Scientist: The target is a DUF7264 domain-containing protein from Nocardioides, possibly just one domain of it: MSCSFSMGIDPEYVDLNLTTGADFTCTGELDQDFPAGSTLSLVFTTESPTSWAATITGPEAVWQVDKAAADTVPDGTGVRLVYVNGSTDQVWAAGKVRRHG

The starting binder is a nanobody: DVQLVESGGGLVQPGGSLRLSCAYSGSVDSINQIDWYRQAPGKERELVAGITMQHYTPADSTNYADSVKGRFTISRDSAKNTVYLQMNSLKPEDTAVYYCNAIIFGAYPIERYWGQGTQVTVSS

Folding the sequences together gives this model.
Amino acid sequence: MSCSFSMGIDPEYVDLNLTTGADFTCTGELDQDFPAGSTLSLVFTTESPTSWAATITGPEAVWQVDKAAADTVPDGTGVRLVYVNGSTDQVWAAGKVRRHG
Amino acid sequence: DVQLVESGGGLVQPGGSLRLSCAYSGSVDSINQIDWYRQAPGKERELVAGITMQHYTPADSTNYADSVKGRFTISRDSAKNTVYLQMNSLKPEDTAVYYCNAIIFGAYPIERYWGQGTQVTVSS
């Protein structure tokens, strides 16, 4: 699964595809380096809030989530892609988990 | 709700070190990120360092402002519900009130909680 997004764009509807029994991997890339202090997280709407923070290196945001953790997220779970840097809070995408398998 | 209490500030000479603590309480399992900010007199509050709490791996994700990279280290002790800021090689420009800020992503809108701050003064 590949991801693409642009900094500062209004939220888009996207499905997050998860495959049962597989690790979740995703790389997003900006046109330029992420500003210092940036965080980018996939935030799931669950009874106990759960999020997966990306590892940010230069312009790239990378998720590598082990299958044991990824398998815990049910089909249809709401998800938001949340960007934070200092006082800036932005939702870059929102949608639902689509589970395959 | 979340409550934050900073401690560990003080007066230190240039080149010295301090360790700040941010003790958090309340709905602690809901916290997704804790940041340290600082504000010098007459200046805007600026981000210093942040730590994003992972539920699936023992390693937390950390980030730093360029001005403190290599000198400051943010870390967490989950057993003590405390985030630390180790500040080494302190300079007079690091003089400020330091605040911690907890971010909860759960419900819309995103929630932020602030501590009261702790004074750090770097002076000869």

How does it sit?

Colleague: Every structure and outcome here comes from computer prediction, with no experiment behind it. Numbering runs sequentially along each chain. The nanobody lies across the target's strands and neighboring loops. CDR1 hydrogen-bonds to target Thr39 and Ser51, CDR2 rests against target Trp52 and Ala53, and CDR3 reaches target Val43, Arg80 and Asp89. The framework meets target Gly37 and Gly86.

Scientist: The first variant has Y56R, G106Y and R112N. In CDR2, Tyr56 packs against target Trp52. In CDR3, Gly106's backbone hydrogen-bonds to target Arg80, while Arg112 bonds to target Gly86's backbone and forms a salt bridge with target Asp89. Harmful or helpful?

Colleague: Very harmful, apparently. No reliable pose is predicted. Losing an aromatic contact and a charge pair together could explain it.

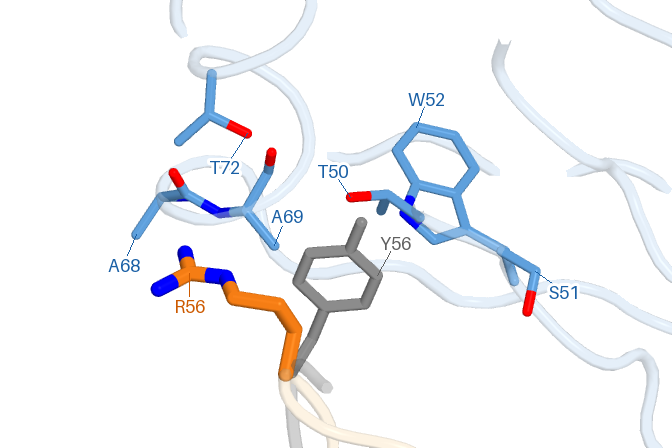
Y56R on the earlier pose near target Trp52 and Ala69, with the old side chain gray, the new one orange and target residues blue. In every panel, a dashed line is a polar contact in that particular model; the discussion ignores those that don't recur across predictions.

Scientist: Does a variant with Y56F, G106D and R112F, at those same contacts, outperform the start?

Colleague: No, it's predicted to underperform badly, with no settled placement. Phe56 keeps a ring, but Phe112 can't form a salt bridge, and aspartate may restrict a backbone that glycine leaves flexible.

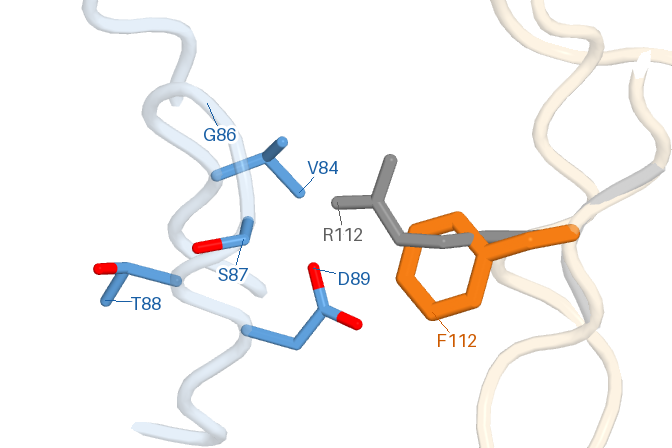
R112F on the earlier pose, beside target Gly86 and Asp89.

Scientist: Next come Q54A, F105D and R112Y. Gln54 in CDR2 bonds to target Ala53's backbone, and Phe105 in CDR3 covers target Ser41, Val43, Val82 and Val84. Improvement or liability?

Colleague: A severe predicted liability, leaving the pose uncertain. Putting a charge against those valines is probably costly, and the hydrogen-bonding groups of Gln54 and Arg112 go too.

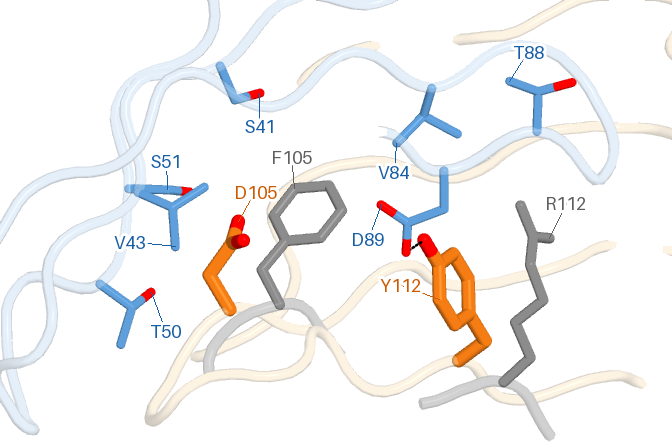
R112Y and F105D, with target Val43, Val84 and Asp89.

Scientist: What about T52L, Y56L and I110V? Binder Thr52 leans on target Ala53, Tyr56 on target Trp52, and Ile110, in CDR3, on target Asp89.

Colleague: Very harmful, it appears. The prediction finds no convincing complex. Leucine may be a poor substitute for a flat ring against tryptophan, though the other mutations could matter as much.

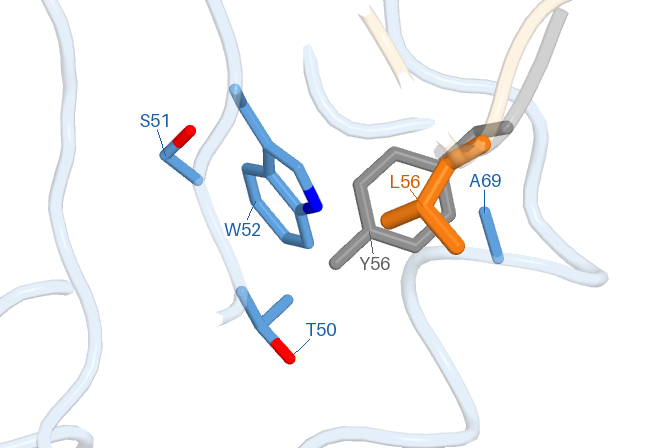
Y56L near target Trp52 and Ala69.

Scientist: Do N32S, F105P, G106F and R112N beat the start? Asn32 in CDR1 bonds to target Ser51, the backbones of Phe105 and Gly106 to target Arg80, and Arg112 to target Gly86 and Asp89.

Colleague: No, predicted binding falls far behind, without a trustworthy pose. Proline lacks a backbone NH and restricts the chain, so it might distort CDR3 where it meets target Arg80.

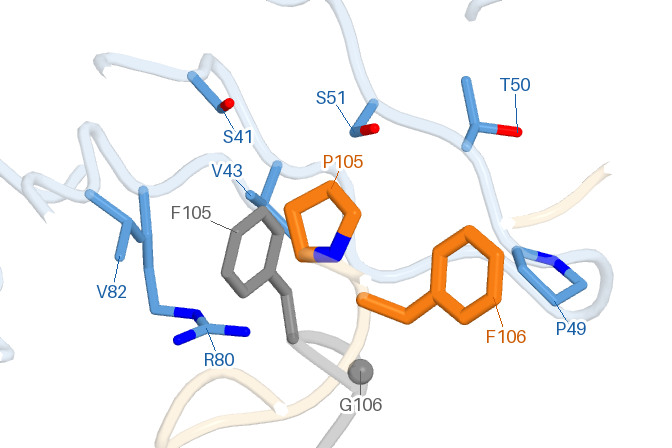
F105P and G106F, with target Val43, Arg80 and Val82.

Scientist: Take T57G, F105L and I110T. Thr57 in CDR2 has no steady contact, Phe105 covers the target's valine patch, and Ile110 rests on target Asp89. Do they improve binding or hinder it?

Colleague: They improve predicted binding, making this the best design so far. Thr110 gains a hydrogen bond to target Asp89, as a hydroxyl can with a carboxylate. Leu105 keeps target Val43 and the backbone bond to Arg80. Gly57 grazes target Ala69, and Pro58 meets target Val65, while Tyr56 leaves target Trp52. Glycine may let CDR2 resettle, but the credit is shared.

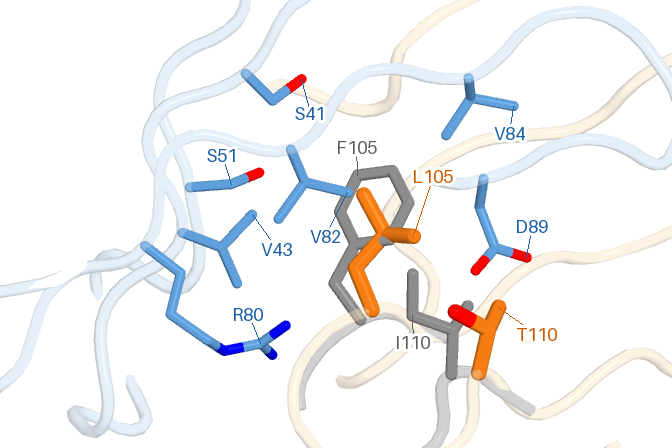
F105L and I110T, with target Val43, Val84 and Asp89.

Scientist: On that design, are Q33F, Q54M, P58I and R112L harmful or helpful? Gln33 bonds to target Thr39, Gln54 to target Ala53 and Arg112 to target Gly86 and Asp89, while Pro58 touches target Val65.

Colleague: Very harmful, apparently, with no dependable pose predicted. Replacing hydrogen-bonding side chains with greasy ones probably leaves the target's polar groups without partners.

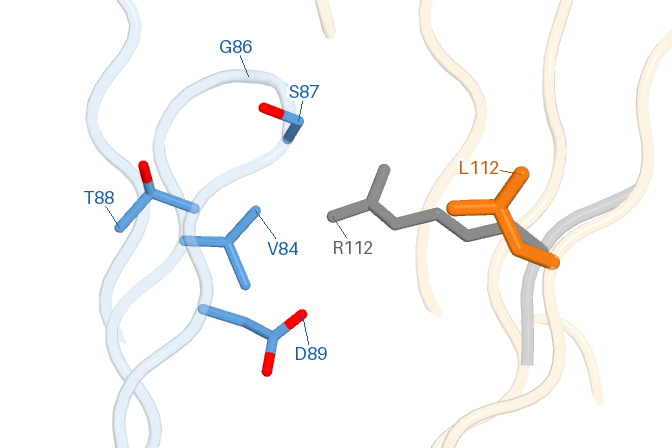
R112L on the earlier pose, near target Gly86, Ser87 and Asp89.

Scientist: Now Q33N, T52V, M53F and A107Y. Gln33 bonds to target Thr39, and Thr52 sits against target Thr39 and Ala53. Met53 in CDR2 has no lasting contact, and Ala107 in CDR3 just brushes target Arg80. Does this outperform the best design so far?

Colleague: Yes, it's predicted to, and all four carry forward. Tyr107 spreads over target Val43, Phe44, Thr45, Val79 and Arg80, its backbone bonding to Arg80. Asn33 still touches target Thr39, while Val52 and Phe53 make only faint contact. The pose shifts: Asn32 trades target Ser51 for Ser41, Gln54 gains target Thr55, and framework Tyr37 leaves target Gly86. The new ring filling an open surface is a plausible cause, though it isn't isolated.

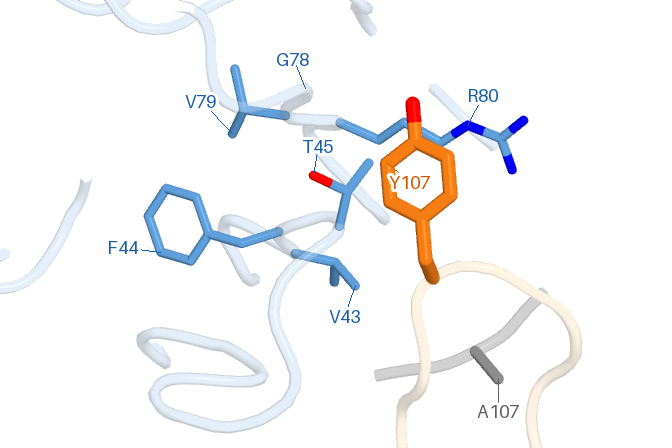
A107Y, with the old binder laid onto the new pose, beside target Val43, Phe44, Thr45 and Arg80.

Scientist: Are Y56S, G57Y, Y107K and Y108L an improvement or a liability? Tyr56 now lies against target Pro49, Trp52 and Ala69, with a backbone bond to Asp66. Tyr107 holds its broad patch, while Gly57 and Tyr108 skim target Gln64 and Arg80, respectively.

Colleague: A large predicted liability. Tyr57 gains target Gln64 and Val65, but Ser56, Lys107 and Leu108 make only glancing contacts, and Gln54 loses its hydrogen bonds. Removing the rings at 56 and 107 likely outweighs the gain, and lysine may be repelled by target Arg80.

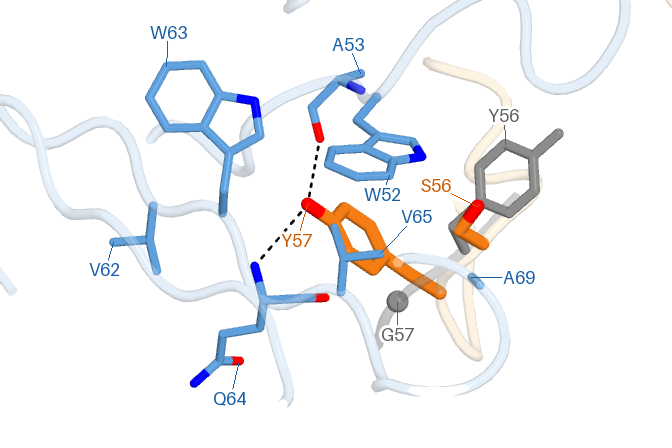
Y56S and G57Y, with target Trp52, Gln64, Val65 and Ala69.

Scientist: How about V52Y, Y56N, Y107D and T110N? Val52 lightly touches target Thr39, Ala53 and Ala54, the two tyrosines cover their patches, and Thr110 bonds to target Asp89.

Colleague: Very harmful, by the prediction, which gives no clear pose. Aspartate might pair with target Arg80, but small polar side chains probably can't replace the rings' packing.

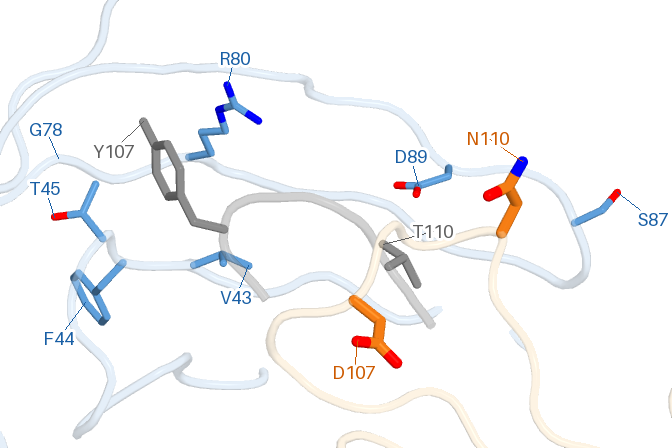
Y107D and T110N on the earlier pose, with target Val43, Arg80 and Asp89.

Scientist: F53M, Y107A and T110I restore starting residues. Phe53 grazes target Ala53, Tyr107 covers the patch around target Arg80, and Thr110 bonds to target Asp89. Does this variant come out ahead?

Colleague: No, it underperforms in the prediction. Met53 makes no steady contact, Ile110 lies against target Val84 and Asp89 without the hydrogen bond, and Ala107 scarcely reaches target Arg80. The missing ring is the biggest contact loss and perhaps the main cause.

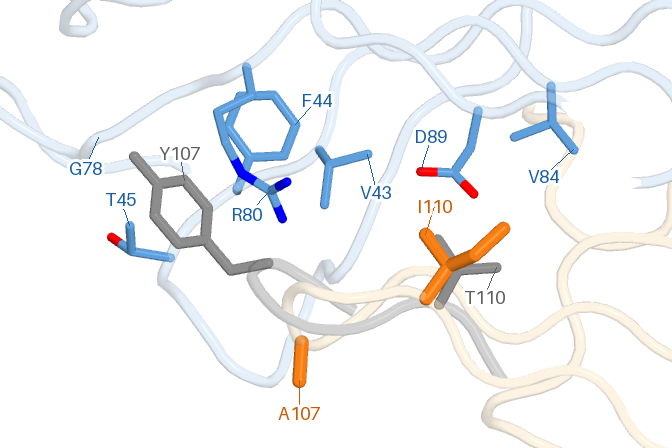
Y107A and T110I, with target Phe44, Arg80, Val84 and Asp89.

Scientist: Do S30A, G106Y and R112H improve binding? Ser30 in CDR1 has no regular partner, Gly106 brushes target Val43 and Thr50, and Arg112 bonds to target Gly86 and lies against Ser87.

Colleague: They're a predicted liability. Ala30 meets target Pro49, and Tyr106 bonds to the backbones of target Thr46 and Glu47. But His112 hardly reaches target Gly86, Tyr56 loses target Pro49, and Tyr107 loses target Thr45. The new contacts seem not to repay those losses.

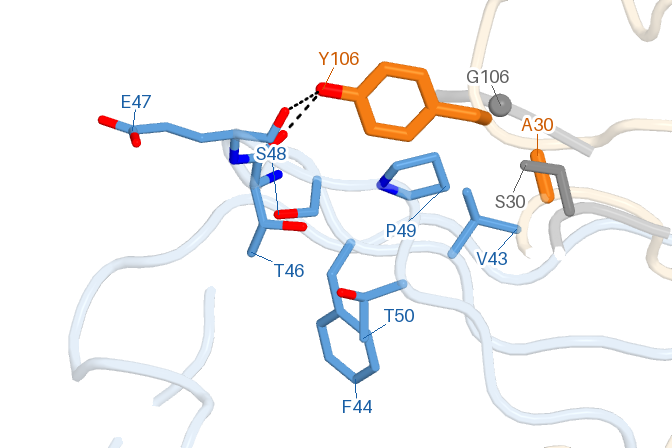
G106Y and S30A, with target Thr46, Glu47, Ser48 and Pro49.

Scientist: Is Q54N alone harmful or helpful? Gln54 bonds to target Thr55 and the backbones of target Ala53 and Ala54.

Colleague: Harmful, apparently. In the predicted complex, Asn54 only grazes target Ala53 and Thr55. It has the same amide on a chain one carbon shorter, so reach is probably what matters.

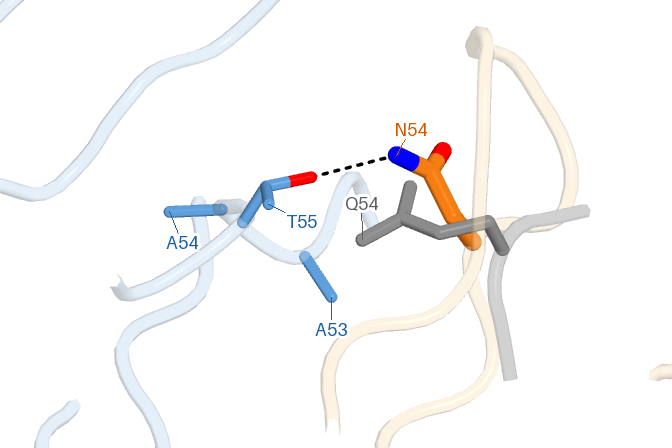
Q54N beside target Ala53, Ala54 and Thr55.

Scientist: Does a variant with N32T, L105P and T110L outperform the best design so far? Asn32 bonds to target Ser41, Leu105 sits on target Val43, and Thr110 bonds to target Asp89.

Colleague: No, it's predicted to do far worse, and its placement is unresolved. Proline at 105 may again bend the loop unfavorably, while both hydrogen bonds are put at risk.

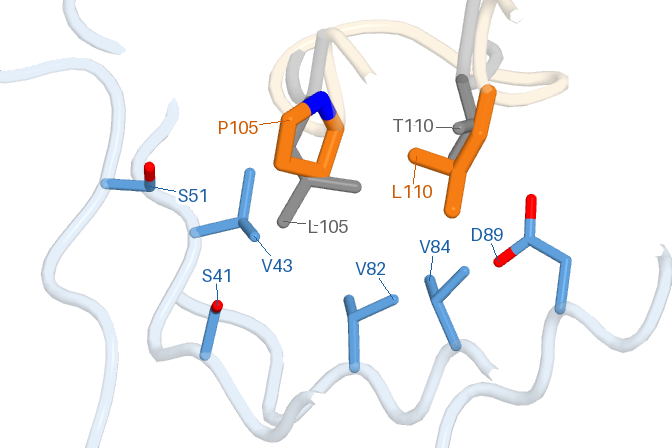
L105P and T110L on the earlier pose, with target Val43, Val84 and Asp89.

Scientist: Consider Y56F, P58T, L105V and T110K. Tyr56 rests by target Trp52, Pro58 on target Gln64, Leu105 on target Val43, and Thr110 bonds to target Asp89. Improvement or liability?

Colleague: A major predicted liability, with no credible pose. Lysine could in principle pair with target Asp89, and phenylalanine keeps the ring, so the earlier contacts don't single out a cause.

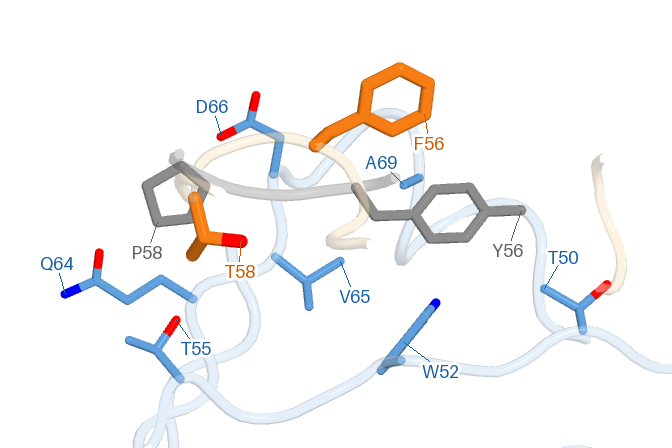
Y56F and P58T, with target Trp52, Gln64 and Asp66.

Scientist: Are N33Y, G106V, Y107W and R112T harmful or helpful? Asn33 touches target Thr39, Gly106 skims target Val43 and Thr50, Tyr107 covers its patch, and Arg112 holds target Gly86 and Ser87.

Colleague: Very harmful, it seems, as the prediction settles on no pose. Larger residues at 33 and 107 may crowd the interface, and threonine likely lacks arginine's reach.

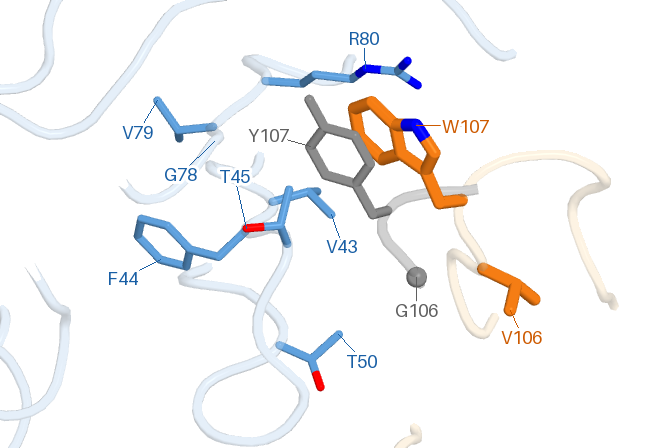
Y107W and G106V on the earlier pose, with target Val43, Thr45 and Arg80.

Scientist: Pro109 in CDR3 has no steady target contact. Does P109G outperform the best design so far?

Colleague: Yes, in the prediction, so it's kept. Gly109 makes no steady contact either, and Gln54 loses its bond to target Thr55, so contacts don't explain the gain. Perhaps a freer backbone lets Tyr107 and Thr110 sit with less strain.

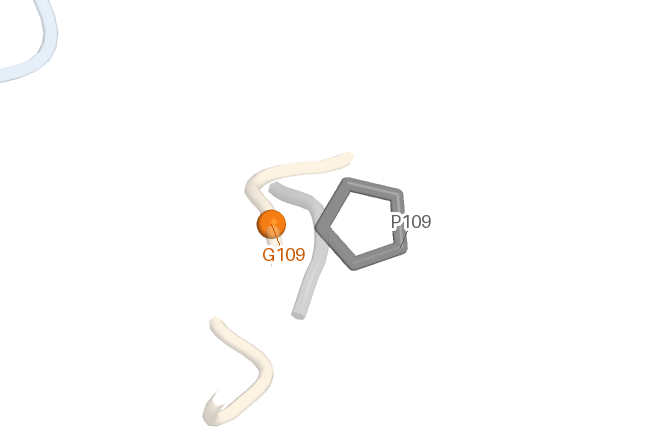
P109G, with no target residue close enough to be drawn.

Scientist: From there, do Q54L, Y107M and T110A help binding or hurt it? Gln54 bonds to target Ala53's backbone and Thr110 to target Asp89. Tyr107 spans target Phe44, Thr45, Gly78, Val79 and Arg80.

Colleague: They hurt predicted binding. Leu54 touches target Ala53 without bonding, and Met107 retains only target Thr45. Ala110 meets target Val84 and bonds to Asp89 through its backbone, and Arg112 regains its salt bridge. That apparently can't offset losing the ring and the amide.

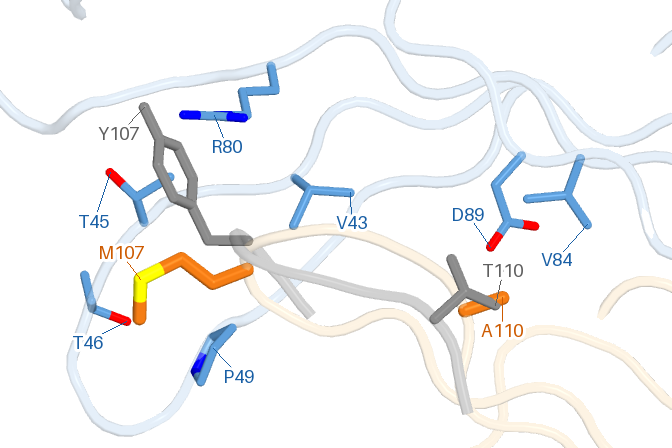
Y107M and T110A, with target Thr45, Arg80, Val84 and Asp89.

Scientist: And V28I, I103V, G106Y and T110I? Val28 in CDR1 and Ile103 in CDR3 have no consistent contacts, Gly106 grazes target Val43, and Thr110 bonds to target Asp89. Harmful or helpful?

Colleague: Neither, apparently. Predicted binding is about the same, so they aren't kept. Ile28 and Val103 stay out of the interface, Tyr106 meets target Thr50, and Ile110 rests on target Asp89. Asn32 gains a bond to target Ser51, while Arg112 loses one to target Thr88. Gains and losses may cancel.

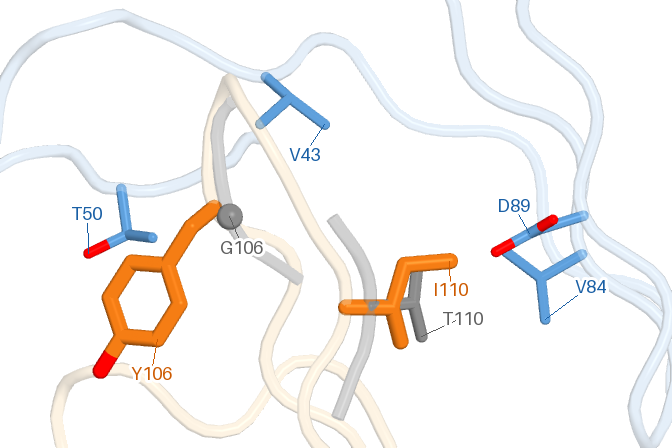
T110I and G106Y, with target Val43, Thr50, Val84 and Asp89.

Scientist: Which design is best overall?

Colleague: The one carrying Q33N, T52V, M53F, T57G, F105L, A107Y, P109G and I110T. It has a confidently modelled interface and is predicted to bind far better than the start: DVQLVESGGGLVQPGGSLRLSCAYSGSVDSINNIDWYRQAPGKERELVAGIVFQHYGPADSTNYADSVKGRFTISRDSAKNTVYLQMNSLKPEDTAVYYCNAIILGYYGTERYWGQGTQVTVSS

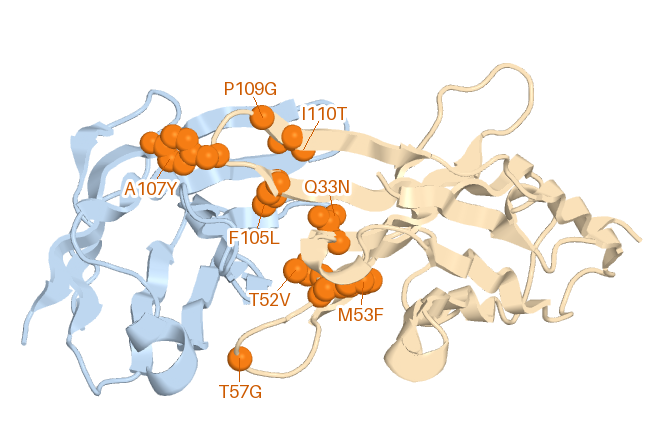
The final complex, with the target pale blue, the binder pale orange and side chains that differ from the start as orange spheres.

Scientist: So what does this target want from a binder?

Colleague: The predictions favor two tyrosines, Tyr56 against target Pro49, Trp52 and Ala69, and Tyr107 across target Phe44, Thr45 and Gly78 to Arg80. Between those patches, they favor a hydrophobic Leu105 on target Val43. The polar contacts seem to need reach, with Gln54 bonding to target Ala53's backbone and Arg112 to the backbones of target Gly86 and Thr88. Asn32 and Thr110 bond to target Ser41 and Asp89, though isoleucine at 110 can be tolerated, as can tyrosine at 106. Asn33, Pro58 and framework Leu47 and Asn63 add supporting contacts, and glycine is favored over proline at 109.

They disfavor shortening Gln54, putting proline or aspartate at 105, and replacing Tyr56, Tyr107 or Arg112. Only Q54N and P109G are tested alone, so the rest is inferred from combinations.